# A nanobody against a putative adenylate cyclase

Our target is a putative adenylate cyclase from Teredinibacter turnerae, or possibly one domain of it. The site is a highly charged surface of strands, loops and short helical stretches, with basic and acidic side chains close together.

The target sequence: MSEEIERKFLLNELPADIATWPQPAAILQGYLQKDQHKDLRIRKKGNKYTLTAKHGTGLVREENEQEIDKTLFDILWPFTAEARIEKLRYTRVIDEGEMVIDKYLGDLSGLLLMEVEFNDEQLARTYSPPLNFAKEVTDDPRYRNAALAAHGTPAI

The starting nanobody, numbered sequentially along its chain: QVQLVESGGGLVQAGDSLRLSCAASGRTSEIKDVAWFRQAPGKEREFVAAIGWRSGSTYYADSVRGRFTISKDNAKNTVNLRMNSLKSEDTAIYYCAASTDKDDDGFLYEVDYNYWGQGTQVTVSS

Here is the predicted structure of the unmutated complex.
Amino acid sequence: MSEEIERKFLLNELPADIATWPQPAAILQGYLQKDQHKDLRIRKKGNKYTLTAKHGTGLVREENEQEIDKTLFDILWPFTAEARIEKLRYTRVIDEGEMVIDKYLGDLSGLLLMEVEFNDEQLARTYSPPLNFAKEVTDDPRYRNAALAAHGTPAI
Amino acid sequence: QVQLVESGGGLVQAGDSLRLSCAASGRTSEIKDVAWFRQAPGKEREFVAAIGWRSGSTYYADSVRGRFTISKDNAKNTVNLRMNSLKSEDTAIYYCAASTDKDDDGFLYEVDYNYWGQGTQVTVSS
Repeated sequence: MSEEIERKFLLNELPADIATWPQPAAILQGYLQKDQHKDLRIRKKGNKYTLTAKHGTGLVREENEQEIDKTLFDILWPFTAEARIEKLRYTRVIDEGEMVIDKYLGDLSGLLLMEVEFNDEQLARTYSPPLNFAKEVTDDPRYRNAALAAHGTPAI
Repeated sequence: QVQLVESGGGLVQAGDSLRLSCAASGRTSEIKDVAWFRQAPGKEREFVAAIGWRSGSTYYADSVRGRFTISKDNAKNTVNLRMNSLKSEDTAIYYCAASTDKDDDGFLYEVDYNYWGQGTQVTVSS
């Protein structure tokens, strides 16, 4: 239920109290291939490393996800140089549900995205974002991982 | 598991309007995005329009922006594509697609969608 109801916002700045939040998770994600028919990527989140492969056309899509070790991740990482996401993810429980703030790093430095996963639809509908938000970007494809990795931060 | 069934295709004249429907069934609460793709003879399947299942936010390919409208009927779990001012270039098989992926990746490519309908033919004669 809660994962199905989310809203996404660009922020101008981190919350003033960000230092009181739990320690953020470092996330690295890189694409070895992403096109109409293939999505091959690796991801590090904390100490967990994964490889995800999706491919197919039309009615059938095959997908596999496997945990990999650091050694394989390090071998593959140089091949993702053209399409990467590097970010710190801050997570906090709020009355409305779960708030996640991604502070992007590297080529995407300066980008701050907030997502709220709401406990129910009424809370999602009535939620007011913090005054420091720039605009709502819920379901904007330019702010999905693959687009950010390939094309960088969208122009305002 | 999600099932998608398209309907509403047919033969129309250039300048006419047509409405396609995509009925979703099964585990529809897992759907994130629904899109329409189309494939003209001899061409690759191309993106047409998408709608966020929960938010209702819409996105259109440049070739159809201003002419096509995607919408969702929550009571029927149905996504509609209203196509106005049809051109012969719009002749294609139209496919409905749904994504249930959790990874917040993308929604513009065929690979982003894990459930597909069988397609409905739209033919626009001059």

Structures and outcomes alike are computed, so every verdict on binding comes from a predicted score rather than a measurement.

At the start, the binder's CDR3 sets aspartates against target Lys8, Lys34, Arg41, Lys54, Arg61 and Arg144, then runs along the loop around Gln36. CDR1 also reaches Arg144, while CDR2 lies near Asp139. Each step changes the running best and is compared with it.

## CDR1, CDR2 and the flank of CDR3

We begin with D33W+Y109D, and computed binding goes down sharply. Binder Asp33 has a salt bridge with target Arg144, and Tyr109 rests against target Lys34, Asp35 and Gln36. The variant has no reliable placement. Plausibly, tryptophan forfeits the charge pair while aspartate brings a negative charge beside Asp35.

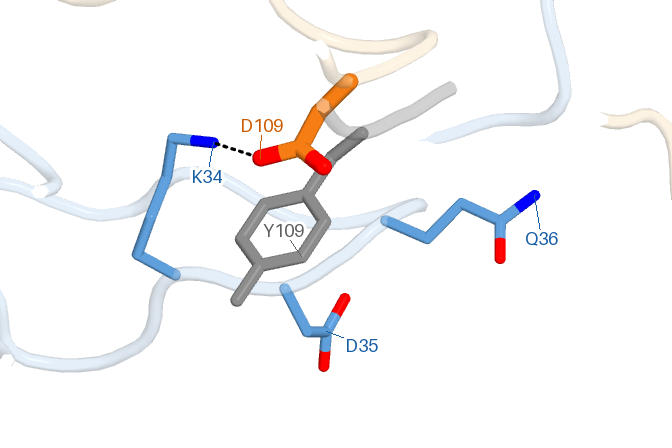
Y109D beside target Lys34, Asp35 and Gln36, with the old side chain gray, the new one orange and target residues blue. Each close-up shows one of several predicted models, with close polar atoms joined by dashes; the text counts only contacts that most of the models share.

R54Y+L108W is predicted to diminish binding. In CDR2, tyrosine touches target Ile5 just as arginine does. In CDR3, Leu108 only grazes the target, whereas tryptophan leans on Pro141 and hydrogen-bonds to Gln36 through its backbone. Binder Val111 loses touch with target Asp39, but the contacts do not clearly explain the decline.

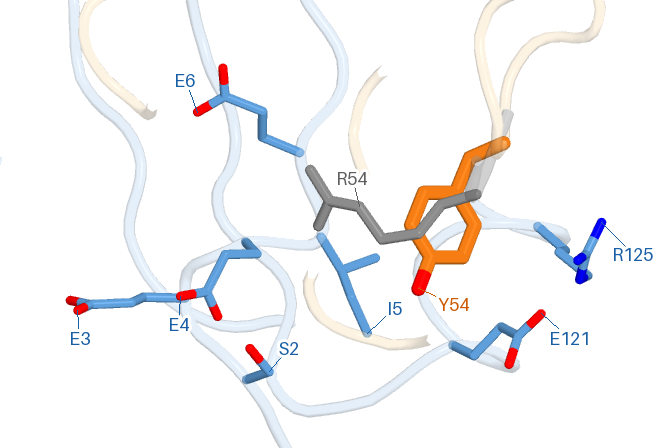
R54Y near target Glu3, Glu4, Ile5, Glu6 and Glu121.

With G52R+S55T, the modelled interaction gets stronger. In CDR2, Gly52 hardly reaches the target, while arginine lies against target Arg144 despite their like charges. Ser55 hydrogen-bonds to target Asp139; threonine, with its extra methyl, instead contacts Glu6 and Thr138, and binder Ser57 picks up the bond to Asp139. CDR3 also rearranges, so that Asp104 takes over Asp105's place against target Tyr31, Lys34 and Arg41. We cannot divide the credit, and both replacements go forward in the running best.

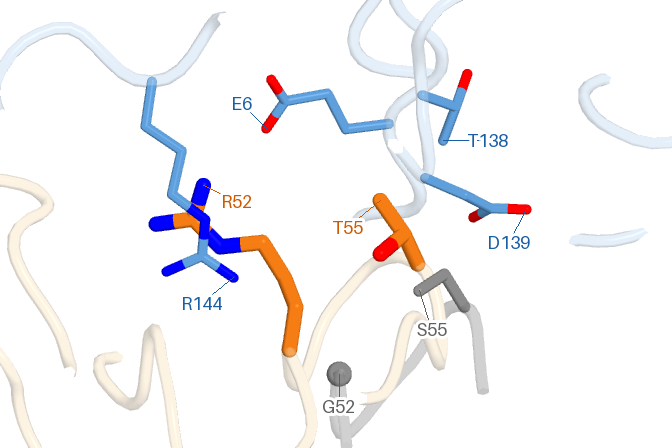
S55T and G52R with target Glu6, Thr138, Asp139 and Arg144.

## Around target Arg144

Next comes D33N+F107I, which is predicted to be strongly deleterious. Binder Asp33 pairs with target Arg144, and Phe107 in CDR3 covers Pro141 and Arg144. No trustworthy complex emerges. Asparagine keeps the shape of aspartate without its charge, so the missing salt bridge is one suspect.

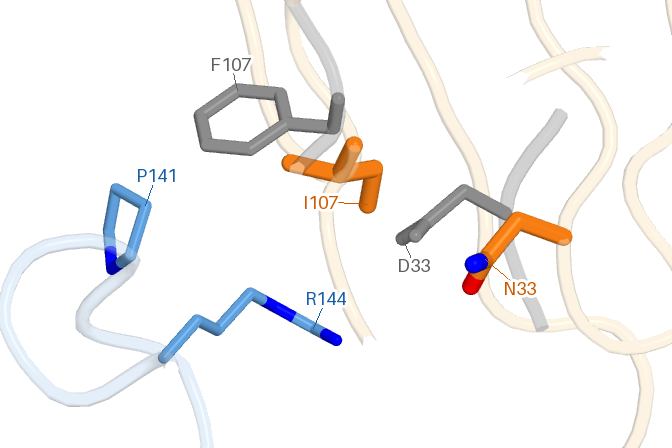
F107I and D33N with target Pro141 and Arg144.

D33N+F107I+E110V is also far inferior by the score, though here we have a pose to inspect. Binder Asn33 only brushes target Arg144, and Ile107 keeps that arginine but loses Pro141. In CDR3, Val110 preserves the glutamate's backbone pairing with target Gln36 and its contact with His37, giving up a hydrogen bond to Gly58. The weakened hold around Arg144 may be the cost.

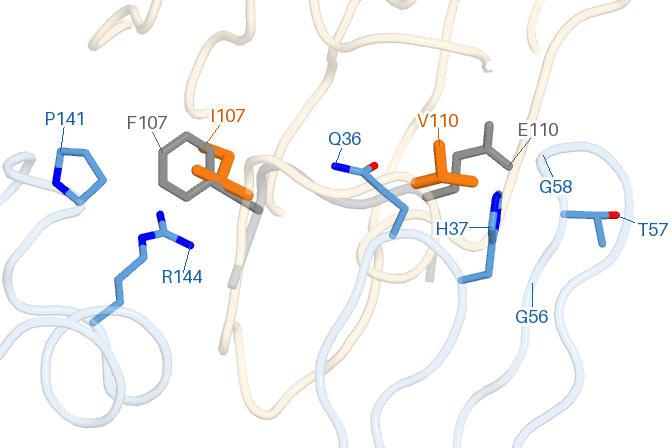
E110V and F107I with target Gln36, His37, Thr57, Pro141 and Arg144.

## The acidic stretch of CDR3

For R52A+D101G+D105P, computed binding falls a long way. Binder Arg52 touches target Arg144, Asp101 forms salt bridges with Arg41 and Lys54, and Asp105 hydrogen-bonds along the Arg144 to Ala146 segment. The variant cannot be placed with confidence. It sheds negative charge, and glycine and proline may also reshape the loop.

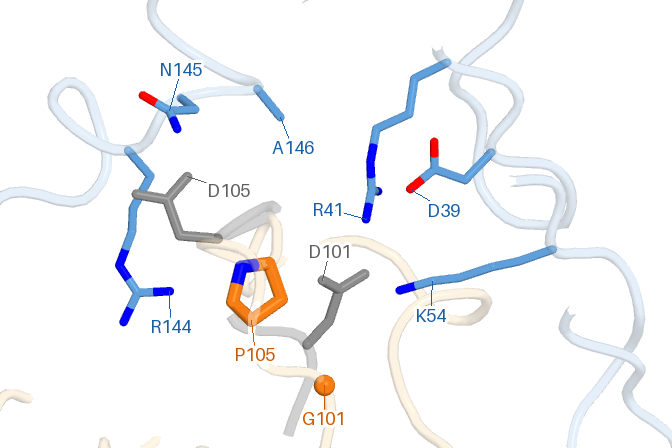
D105P and D101G with target Arg41, Lys54, Arg144, Asn145 and Ala146.

D104S+N114Y makes the modelled interaction much weaker. In the running best, Asp104 hydrogen-bonds to target Tyr31 and pairs with Lys34 and Arg41, while Asn114, late in CDR3, bonds to target Glu63. The new arrangement is uncertain, but a short, neutral serine cannot supply those salt bridges.

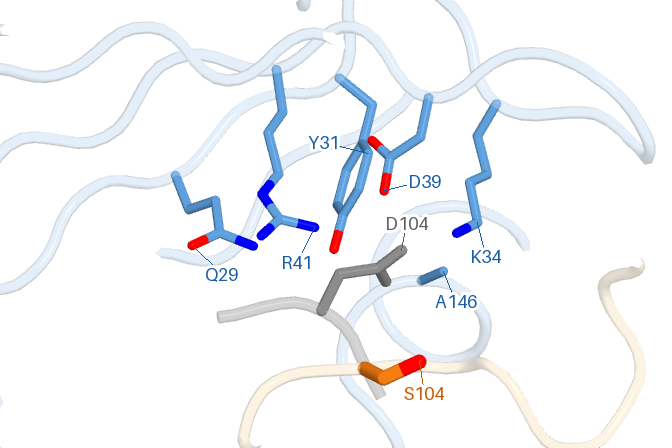
D104S near target Tyr31, Lys34, Asp39 and Arg41.

D104L+L108Y is predicted to diminish binding greatly, again without a dependable pose. Binder Leu108 has only a glancing contact with target Gln36 to lose. Leucine at 104, however, offers neither charge nor a hydrogen-bonding side chain to target Tyr31, Lys34 and Arg41, making it the likelier cause.

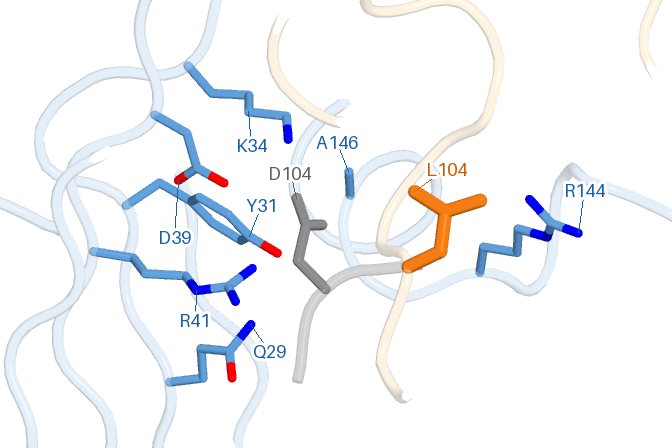
D104L near target Tyr31, Lys34, Asp39 and Arg41.

The pair F107L+D112Y scores as far inferior. Binder Phe107 sits on target Pro141 and Arg144, and Asp112, further along CDR3, pairs with Lys34. Leucine remains hydrophobic, while tyrosine removes the charge facing that lysine. With no credible placement, we cannot tell which matters more.

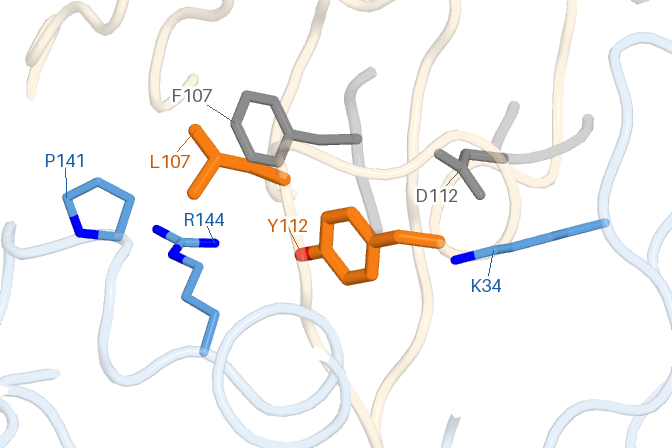
F107L and D112Y with target Lys34, Pro141 and Arg144.

With D104T+N114T, computed binding drops steeply and the pose is unresolved. Threonine cannot reproduce binder Asp104's salt bridges to target Lys34 and Arg41, and may be too short to match Asn114's bond to Glu63. In this loop arrangement, position 104 appears to need its charge, though it is never changed alone.

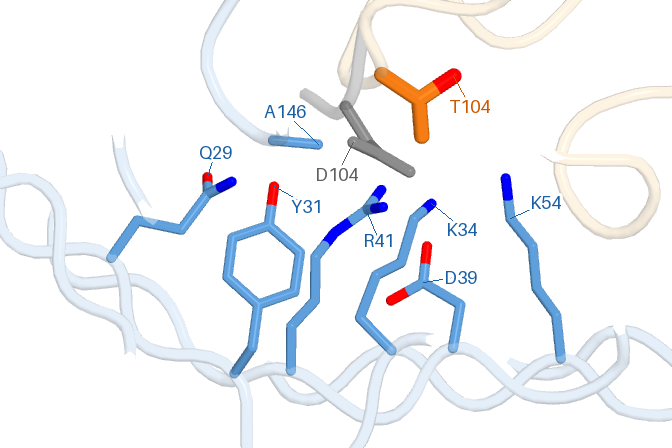
D104T near target Tyr31, Lys34, Arg41 and Lys54.

## CDR2 and the two edges of the site

D33G+S57D is predicted to be highly deleterious. Binder Asp33 again gives up target Arg144, and Ser57 gives up a side chain that suits its hydrogen bonds with Thr138 and Asp139. The model finds no convincing complex. An aspartate at 57 would probably repel target Asp139.

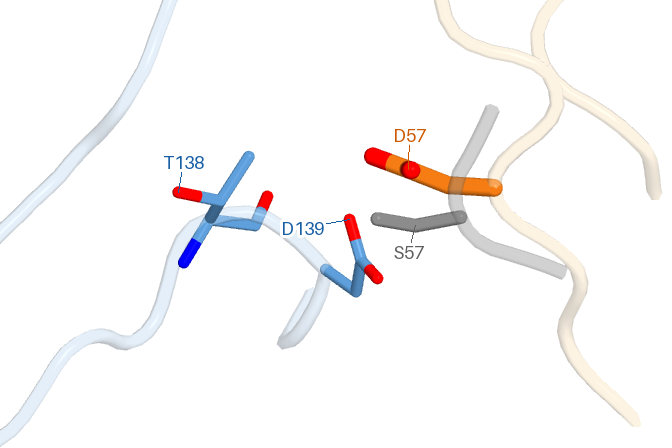
S57D beside target Thr138 and Asp139.

The modelled interaction becomes far weaker with S57F+D105N+V111A. Binder Ser57 fits closely against target Asp139, Asp105 bonds along Arg144 to Ala146, and Val111 nestles among Gln36 to Asp39 and Lys54. The variant's position is doubtful. Phenylalanine may crowd Asp139, asparagine removes a charge, and alanine would leave the valine's niche underfilled.

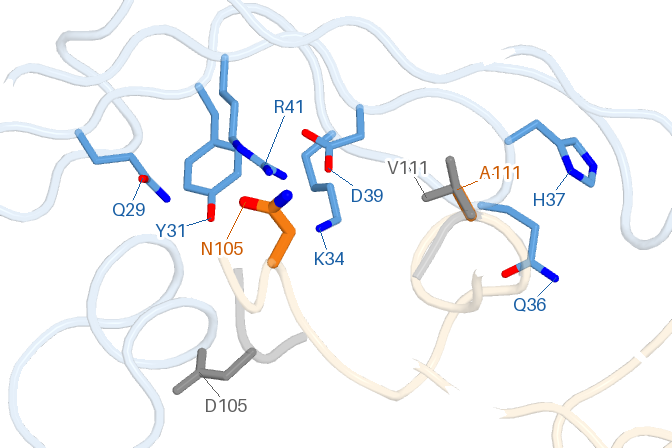
V111A and D105N, with the variant laid onto the earlier design's pose, near target Tyr31, Lys34, Gln36, His37 and Arg41.

R54L+D103H+Y109I sends computed binding far down. In the running best, Arg54 forms salt bridges with target Glu4, Glu6 and Glu117, Asp103 pairs with Arg43, and Tyr109 lies along Lys34 to Gln36. No reliable pose remains, plausibly because complementary charges disappear at both an acidic and a basic patch.

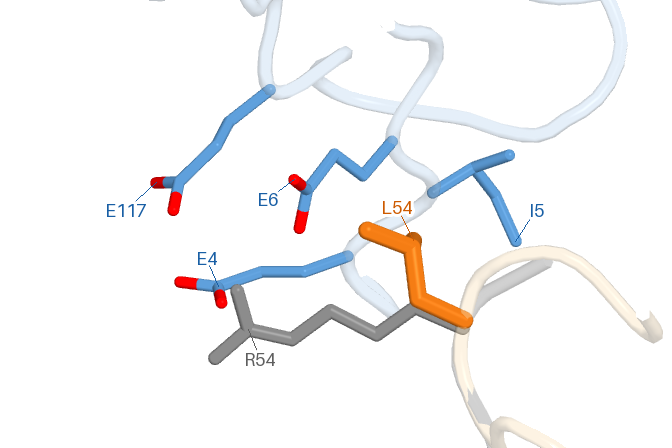
R54L, with the variant laid onto the earlier design's pose, near target Glu4, Ile5, Glu6 and Glu117.

## CDR3 between target Gln36 and Asn145

D103S+F107L is predicted to weaken binding severely and yields no secure placement. Serine cannot keep binder Asp103's salt bridge to target Arg43, and leucine may cover Pro141 and Arg144 less well than Phe107. Either could contribute.

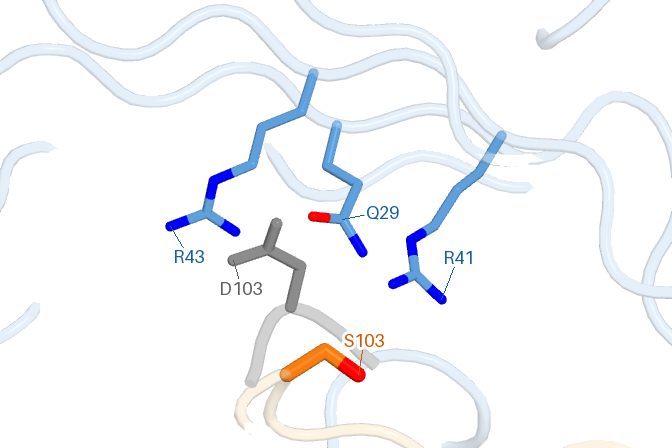
D103S near target Gln29, Arg41 and Arg43.

R52G+F107I+E110V is predicted to boost binding. Restoring glycine at 52 removes a positive charge beside target Arg144 and leaves no steady contact there. Binder Ile107 covers both Pro141 and Arg144, as phenylalanine does, and Val110 keeps the backbone pairing with Gln36 and the contact with His37. The pose shifts: framework Arg45 meets target Gly58, and Asp104 returns to Lys8 and Arg144.

The same Ile107 and Val110 appear in the much poorer variant with Asn33 and Arg52, so their context evidently matters. All three replacements enter the running best.

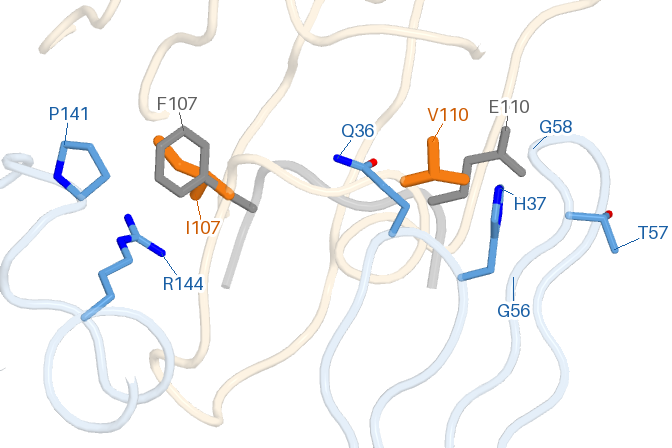
E110V and F107I with target Gln36, His37, Gly58, Pro141 and Arg144.

S57G+D104N is predicted to be beneficial. Glycine replaces binder Ser57's hydrogen bond to target Asp139 with one from its backbone. Asp104 now pairs with target Lys8 and Arg144 but also sits near Glu6 and Glu115. Asparagine hydrogen-bonds to Lys8 and keeps the backbone pairing with Asn145, presumably escaping that repulsion. This could explain why a neutral residue fits here, unlike those tried when position 104 faces Lys34 and Arg41. Neither replacement is isolated, and both are carried forward.

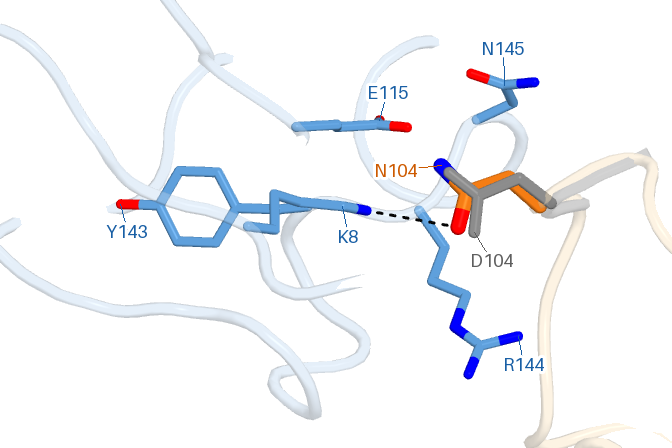
D104N with target Lys8, Glu115, Arg144 and Asn145.

With G106L+Y109L, the modelled interaction gets much weaker. Binder Gly106 scarcely meets target Arg144, whereas leucine reaches Lys34 and Ala146. Leu109 keeps the tyrosine's neighbors, Lys34 to Gln36. Meanwhile binder Asp103 trades target Lys54 for Arg43 and loses its backbone bond to Asn145. Filling the glycine position may distort the loop, although the contacts hardly account for so large a drop.

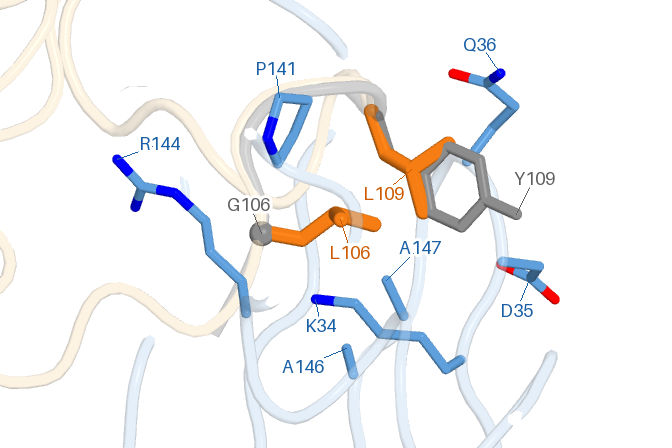
Y109L and G106L with target Lys34, Asp35, Gln36, Arg144 and Ala146.

## The whole interface

The overall best carries S55T+S57G+D104N+F107I+E110V. It is far superior to the start by the score, and its predicted interface is confident.

Its sequence: QVQLVESGGGLVQAGDSLRLSCAASGRTSEIKDVAWFRQAPGKEREFVAAIGWRTGGTYYADSVRGRFTISKDNAKNTVNLRMNSLKSEDTAIYYCAASTDKDNDGILYVVDYNYWGQGTQVTVSS

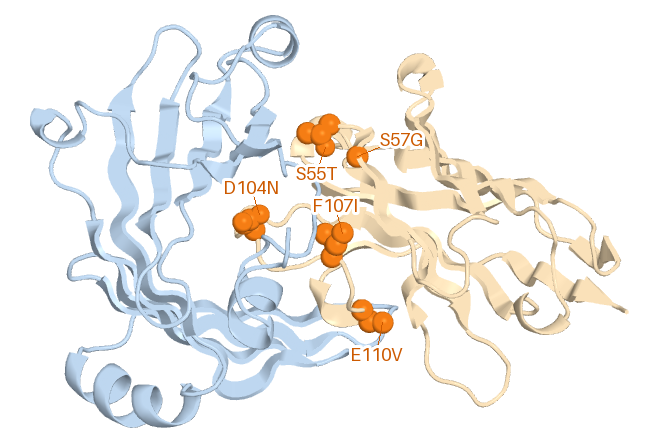
The final complex, with the target pale blue, the binder pale orange and side chains that differ from the start as orange spheres.

So what does this target want? The predictions favor aspartates facing its basic residues: binder Asp33 against Arg144, Asp101 against Lys54 and Arg61, Asp103 against Arg41 and Lys54, Asp105 against Lys34 and Arg41, and Asp112 against Lys34. They favor binder Arg54 at the acidic patch of Glu3 and Glu121, and neutral, polar Asn104 where target Lys8 has acidic neighbors.

Around these charges, the models favor isoleucine or phenylalanine at 107 over target Pro141 and Arg144, and Tyr109, Val110 and Val111 along the Gln36 loop, with its backbone pairing intact. Beside target Asp139, they prefer small residues such as Thr55 and Gly57.

They argue against removing Asp33, stripping charge from whichever residue faces target Lys34 and Arg41, placing bulk or negative charge at 57, and enlarging Gly106. Since every step combines replacements, these preferences are inferences, and each should be checked against where the loop actually sits in the model.